Biochemist: The target is an EAL domain-containing protein, and the site is a mostly helical surface beside a glycine-rich loop. The binder is a 90-residue minibinder.

Target sequence: MQSIKDFYRELAEGHLMLAFQPVVWLPDSSRVLYHEGLLRHVDAQGGDVYPLALLEKHQVMRELDRSVVLCVIDSLQRDERLRLGCNISAQSAIIDSFWYPIVQQLRDFPGVAARLVIEITESATPPSIEAASEFVLCLRELGCRVAIDDFGAGLGTLEFIRQTRPDIVKIDKGYIQRARSELNSAQTLSHLVQLCKTLAPCVIIEGVETATDQGLAMACGGEWGQGYLFGRPQVDRLGRRCRLAQRVPQLCTPDQA

Starting binder: SMFDIVDKNPKINKIFDNLIQLKSIEREYQLDALLGLVKLINSLKNGKPDKKVVKEFIKVMEKIEKEFGNESPKIKKTIKEIIKILKELL

The predicted pose of the binder on its target:
């Protein structure tokens, strides 16, 4: 059993960082929409996913999510060419005093907000759809784009999508994985892509690992993709390692103006 | 998005509200139902859907009722309400 003390120690020691993976235009993968930040331990080198389920049970998930968002904001401040995304749990999606410093930073720095994508997973029911909707609308009003991650055609998520009107819907990698190996599963992926295009202006197919996957995703109507074909998550992708911090850093203008 | 049309059409809104109550059925059938709704919305001309599309959607809902309706009176009632509204669109 991992303890809450282990989490706080790892964070304080700078052992948690982000690996970045590109989201690309399927017809021409040189065209990048943004890079997704994915949590890694410093020893994992981007390979192993950090185990989040235990953190969700111990009420530390909100602090982790805040640290991830702050790390991405810092990276955006350092390089105006970057467009970056990061993940938060739907259970963290409540505007309160915990998020106020981040909201203020994004309000003060709209150029940073405009290059930030917040991905919210549909895997857990939010504690309050109204609070989560207010959270999403607040971020979009600040200029951020919002993605719904891991969409699997759940009718339970549709009211949330109706109220929040996300910019992006991401289709879980299981759909392209099944389409590789099952005769009728390509039809299911095609139907899901058609559906997602009615829900949001941008649809991303996850799990594109081969040129065959790329062709299959495009044949199913996919326009944006993410997966190992276009790059694995890499801790050095931005030219520096992006370590999580416990504190809200104050954004600043460059020293040389 | 399709929600602008759902919000402005009372019968389609009521179909939508009933569909989201079917979240407990198998995911493949949830996709079939939602695709039926999308096809219905896409067929609208002057607020009226194509009758062939309406009939196809009714068949989709009848298939779901056959598969899940005997397991839950709530699911059966919800599906019957959707079919009732669809028949009013014919």

How do they meet?

Structural biologist: Every structure and binding verdict here comes from computation, not measurement. The binder's Phe3, Phe16 and Leu34 cover a hydrophobic patch that includes the target's Leu155, Leu158, Leu195 and Leu199. Binder Asp7 and Asp17 form salt bridges with target Arg162, and Asp7 also pairs with Arg165. Throughout, residues numbered above 150 are the target's, and the rest are the binder's.

Biochemist: Is L22I+R27N+L35F an upgrade or a downgrade for binding?

Structural biologist: Neither; it's a predicted sideways move, so the parent sequence, our best so far, stays. Asn27 gives up Arg27's hold on the Gly152 to Gly154 loop, including a backbone hydrogen bond. Ile22 sits more firmly against Leu155, and Phe16 reaches Glu159, which may compensate. Phe35 rests on His191 as leucine does.

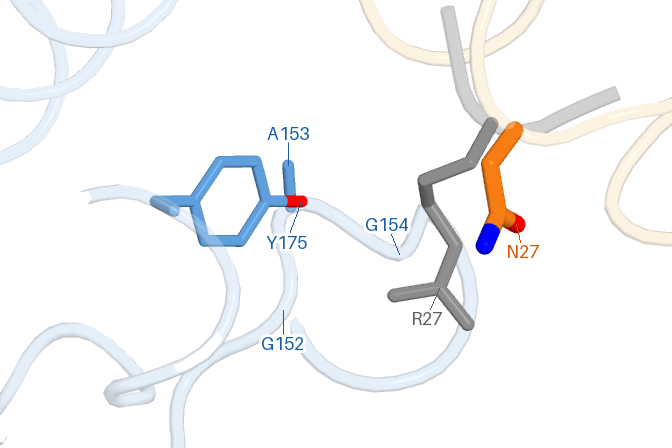
R27N beside target Gly152, Ala153 and Gly154, with the old side chain gray, the new one orange and target residues blue. These views use one predicted model apiece and draw its polar contacts as dashes; the description keeps to bonds found in a majority of the models.

Biochemist: Would you label F16R+L35I a gain, a loss or neutral?

Structural biologist: A large predicted loss. In the parent sequence, Phe16 lies against Leu158 and Arg162, and Leu35 against His191; the mutant has no reliable placement. A positive charge replacing a ring beside Arg162 is a plausible cause, though Ile35 may contribute.

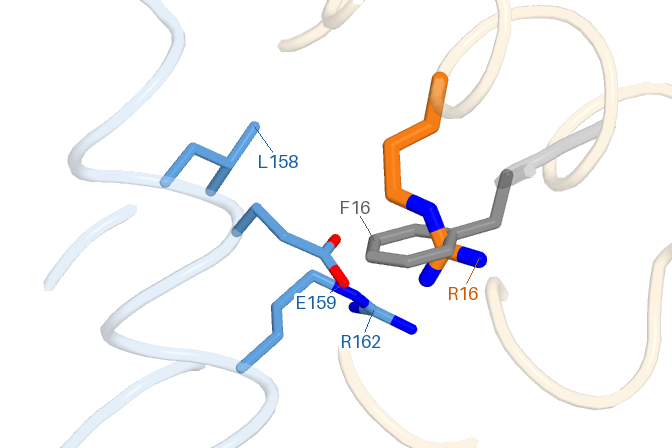
F16R near target Leu158, Glu159 and Arg162.

Biochemist: Is F3Y+F16R worth synthesizing for tighter binding?

Structural biologist: No, it's predicted to bind far worse. Phe3, in the binder's opening loop, normally nestles among Ile161, Arg162, Arg165 and Leu199, but this mutant's contacts are uncertain. Arg16 recurs, which casts suspicion on it without separating its effect from that of Tyr3.

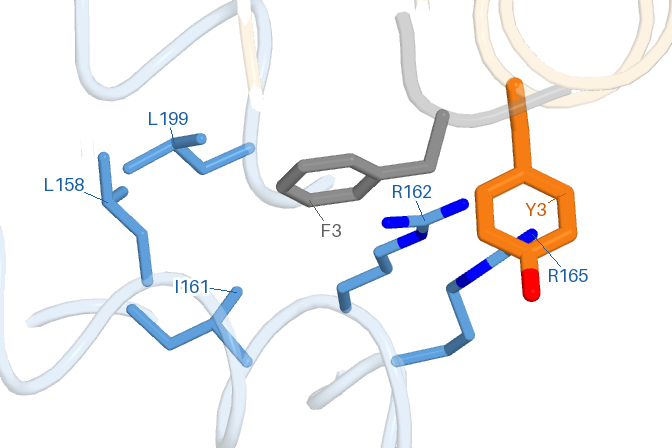
F3Y laid onto the parent's pose, near target Ile161, Arg162, Arg165 and Leu199.

Biochemist: I only have budget for mutants that improve binding. Does V6H+Q30A+L31F qualify?

Structural biologist: It doesn't; predicted binding goes down, and no trustworthy arrangement emerges. Alanine cannot make Gln30's hydrogen bond from helix 2 to the Leu155 backbone. Val6 only grazes Arg162, and Leu31 skims Ala153, Thr188, His191 and Leu195. The missing bond or the added bulk could be responsible.

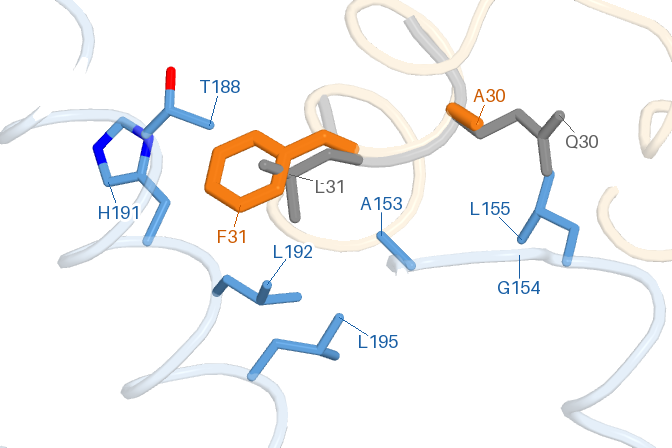
L31F and Q30A laid onto the parent's pose, near target Ala153, Leu155 and His191.

Biochemist: Is F16W+L31A an upgrade or a downgrade?

Structural biologist: A predicted downgrade, with the binder's position unresolved. Tryptophan keeps position 16 aromatic but may be too large for the space by Leu158 and Arg162. Alanine probably also gives up Leu31's light contacts, so I can't blame either alone.

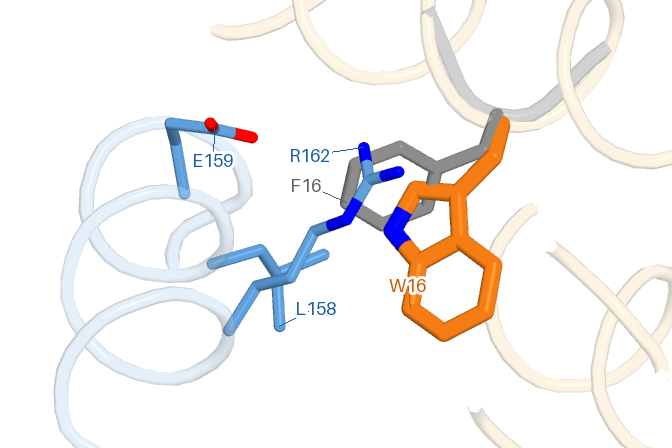
F16W laid onto the parent's pose, near target Leu158, Glu159 and Arg162.

Biochemist: Gain, loss or neutral for M2L+F3W?

Structural biologist: Neutral, by prediction. Trp3 covers the same residues as Phe3, so the larger ring seems to add little. Leu2 merely brushes Thr198 and Leu199, and the backbone hydrogen bond between Met2 and Thr198 disappears. Neither mutation is kept.

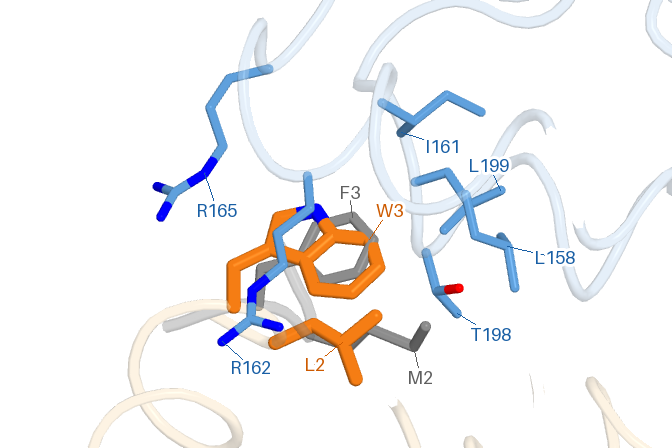
F3W and M2L near target Ile161, Arg162, Arg165, Thr198 and Leu199.

Biochemist: Is F3H+D7R worth making?

Structural biologist: No, it's expected to bind worse. Arg7 puts a positive charge where Asp7 pairs with Arg162 and Arg165, and histidine is smaller and more polar than Phe3. Repulsion and poorer packing are reasonable inferences, but there's no dependable structure to check them against.

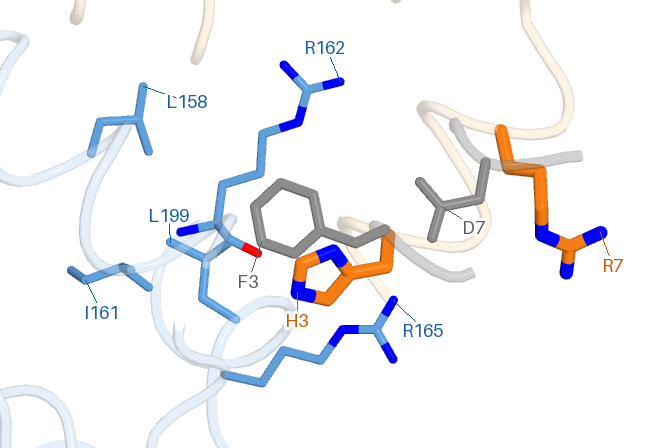
F3H and D7R near target Ile161, Arg162 and Arg165.

Biochemist: Does L19F+L34F+V38F qualify for my budget?

Structural biologist: It doesn't; computed binding drops. Leu34 fits among Leu155, Leu158 and Leu195, Val38 meets Thr198, and Leu19 just reaches Leu155. Rings at all these positions may crowd the interface, although the mutant can't be placed with confidence.

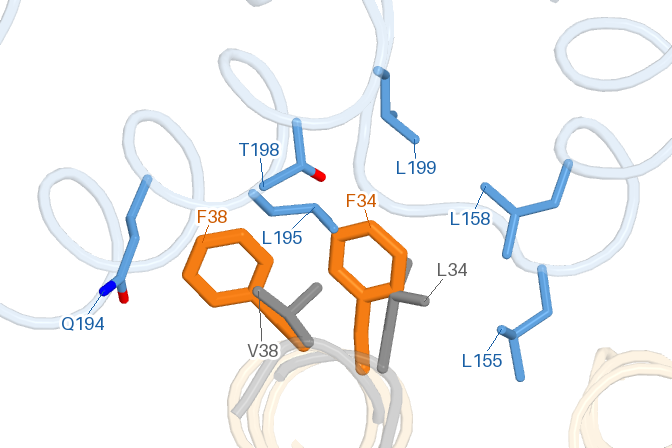
L34F and V38F laid onto the parent's pose, near target Leu155, Leu158, Leu195 and Thr198.

Biochemist: Upgrade or downgrade for I5F+F16Y?

Structural biologist: A predicted upgrade, and it becomes the parent sequence. Tyr16, in helix 1, keeps the ring against Leu158 and Arg162 and adds hydrogen bonds to the side chain and backbone of Glu159. Phe3 also picks up Leu158. Position 5 has no stable contact before or after, so tyrosine looks the likelier contributor, though it isn't tested alone.

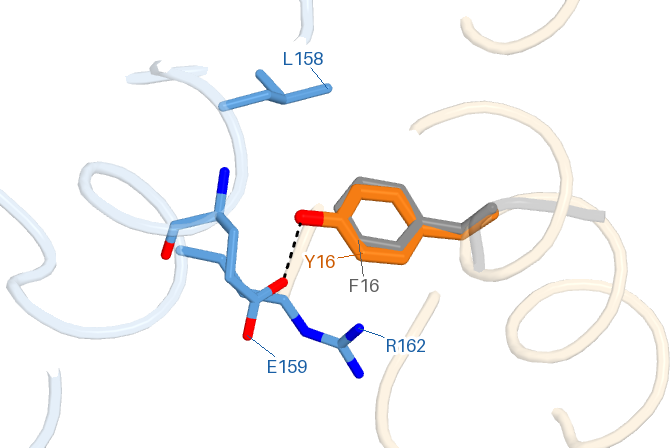
F16Y near target Leu158, Glu159 and Arg162.

Biochemist: How would you label F3Y+Y16R+N42T?

Structural biologist: A large predicted loss, with no credible bound structure. Arg16 removes the ring that packs and hydrogen-bonds there, and again brings like charges together. Tyr3 adds a hydroxyl near hydrophobic residues, while Asn42 has no lasting contact to lose. Position 16 is my main suspect.

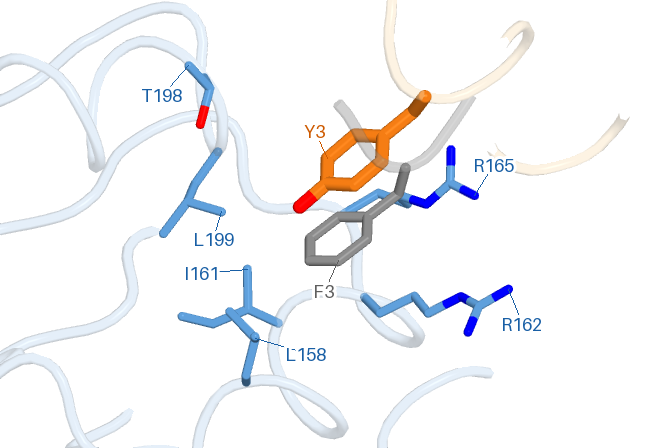
F3Y laid onto the parent's pose, near target Leu158, Ile161, Arg162 and Leu199.

Biochemist: Is Y16Q+I20K+R27L worth synthesizing?

Structural biologist: No, modelled binding is far worse, and the new contacts are unknown. Glutamine can hydrogen-bond but lacks Tyr16's flat packing surface. Lys20 brings charge to where isoleucine lightly touches Leu155, Leu158 and Glu159, and leucine cannot replace Arg27's bond to the Gly152 backbone. Any of these could matter.

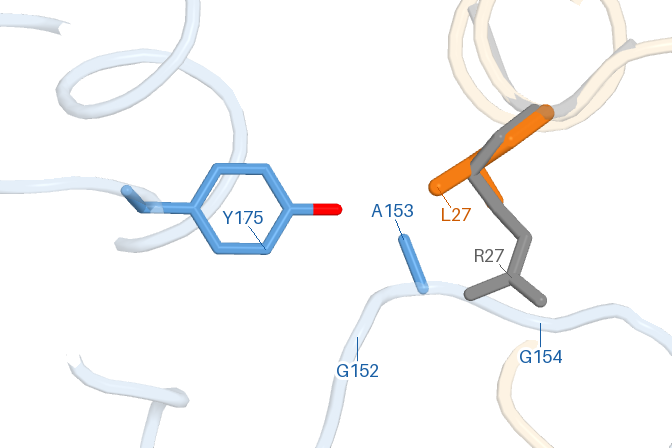
R27L laid onto the parent's pose, near target Gly152, Ala153 and Gly154.

Biochemist: Does F3Y+L37F earn a place in the budget?

Structural biologist: It doesn't; predicted binding falls sharply. In the parent sequence, Phe3 lies against Leu158, Ile161, Arg162 and Leu199, while Leu37 has no consistent target contact. The hydroxyl or the new ring may fit poorly in this particular arrangement, but with the mutant's placement uncertain, the contacts don't settle it.

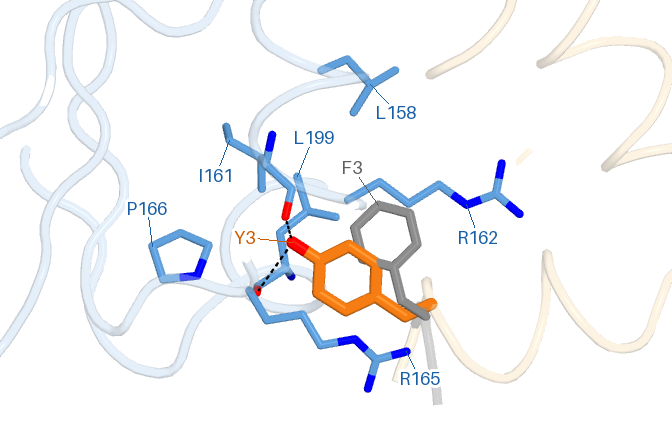
F3Y near target Leu158, Ile161, Arg162 and Leu199.

Biochemist: Is M2N+F3Y+V38A an upgrade or a downgrade?

Structural biologist: A large predicted upgrade, and the new parent sequence. The binder shifts on the target. Asn2 loses Met2's packing and backbone bond, only grazing Thr198, and Tyr3 leaves the Phe3 site without finding another. Whereas Val38 skims Leu195 and Thr198, Ala38 settles against His191 and Leu195.

Elsewhere, Ile20 now presses on Leu158 and Glu159, Tyr16 trades its bond to the Glu159 side chain for one to the Leu158 backbone, and Arg27 releases Gly152. Perhaps a looser opening loop and a smaller residue at 38 let helix 2 reseat, which would also explain why Tyr3 is tolerated here. The credit belongs to the combination.

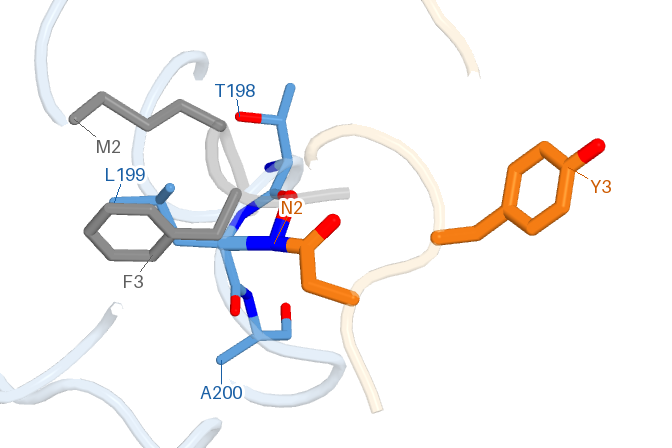
F3Y and M2N near target Thr198, Leu199 and Ala200, with the old binder laid onto the new pose.

Biochemist: Gain, loss or neutral for L37F+N42T?

Structural biologist: A predicted gain, and both mutations are kept. After the shift, Leu37 touches Leu158; Phe37 lies on Leu195 instead. Asn42 hydrogen-bonds to His191's side chain and backbone and touches Gln194, whereas Thr42 keeps the side-chain bond and packs against the histidine. Tyr16 also gains Leu199, and Ala38 gains Leu192. Both mutations appear in earlier losing mutants, so their value may depend on the shift bringing these positions into the interface.

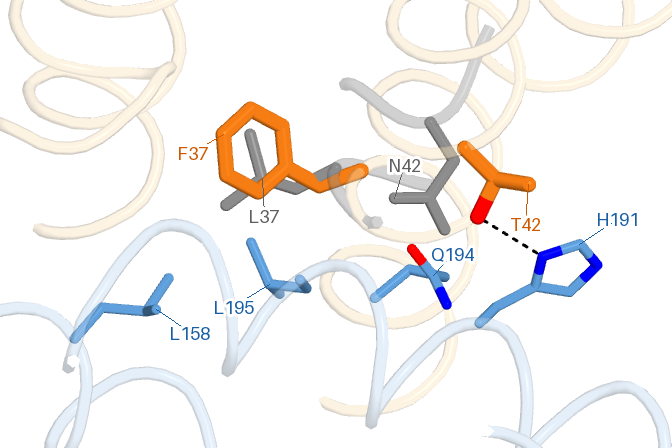
N42T and L37F near target Leu158, His191, Gln194 and Leu195.

Biochemist: Which design is best overall?

Structural biologist: That one, M2N+F3Y+I5F+F16Y+L37F+V38A+N42T. It's predicted to bind far better than the start, with a confidently modelled interface.

Final binder: SNYDFVDKNPKINKIYDNLIQLKSIEREYQLDALLGFAKLITSLKNGKPDKKVVKEFIKVMEKIEKEFGNESPKIKKTIKEIIKILKELL

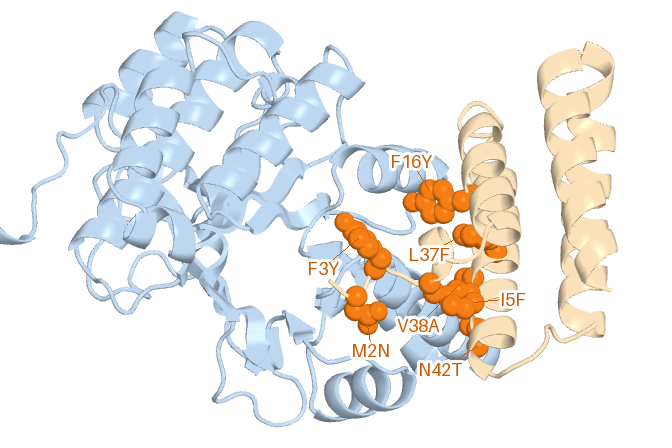
The whole final complex, with the target pale blue, the binder pale orange and side chains that differ from the start as orange spheres.

Biochemist: So what does this target want from a binder?

Structural biologist: The predictions favor well-fitted hydrophobic side chains over its leucines. On helix 1, that means Ile20 against Leu158, and Tyr16 packing on Leu158, Arg162 and Leu199 while donating a hydrogen bond to the backbone. On helix 2, it means Leu34 against Leu155, Leu158 and Leu192, an aromatic Phe37 and a small Ala38 against Leu195, and Thr42 bonding to His191.

Around that core, they favor complementary polar groups: Asp7 with Arg165, Asn13 and Asp17 with Arg162, Lys23 with Glu159, and Arg27 and Gln30 with the backbones of Ala153 and Leu155.

They disfavor mutants with arginine at 7 or 16, glutamine or tryptophan at 16, or rings at 19, 34 and 38 together, though each warning comes from combined mutations. The original contacts at positions 2 and 3 appear dispensable once helix 2 sits against His191 and Leu195.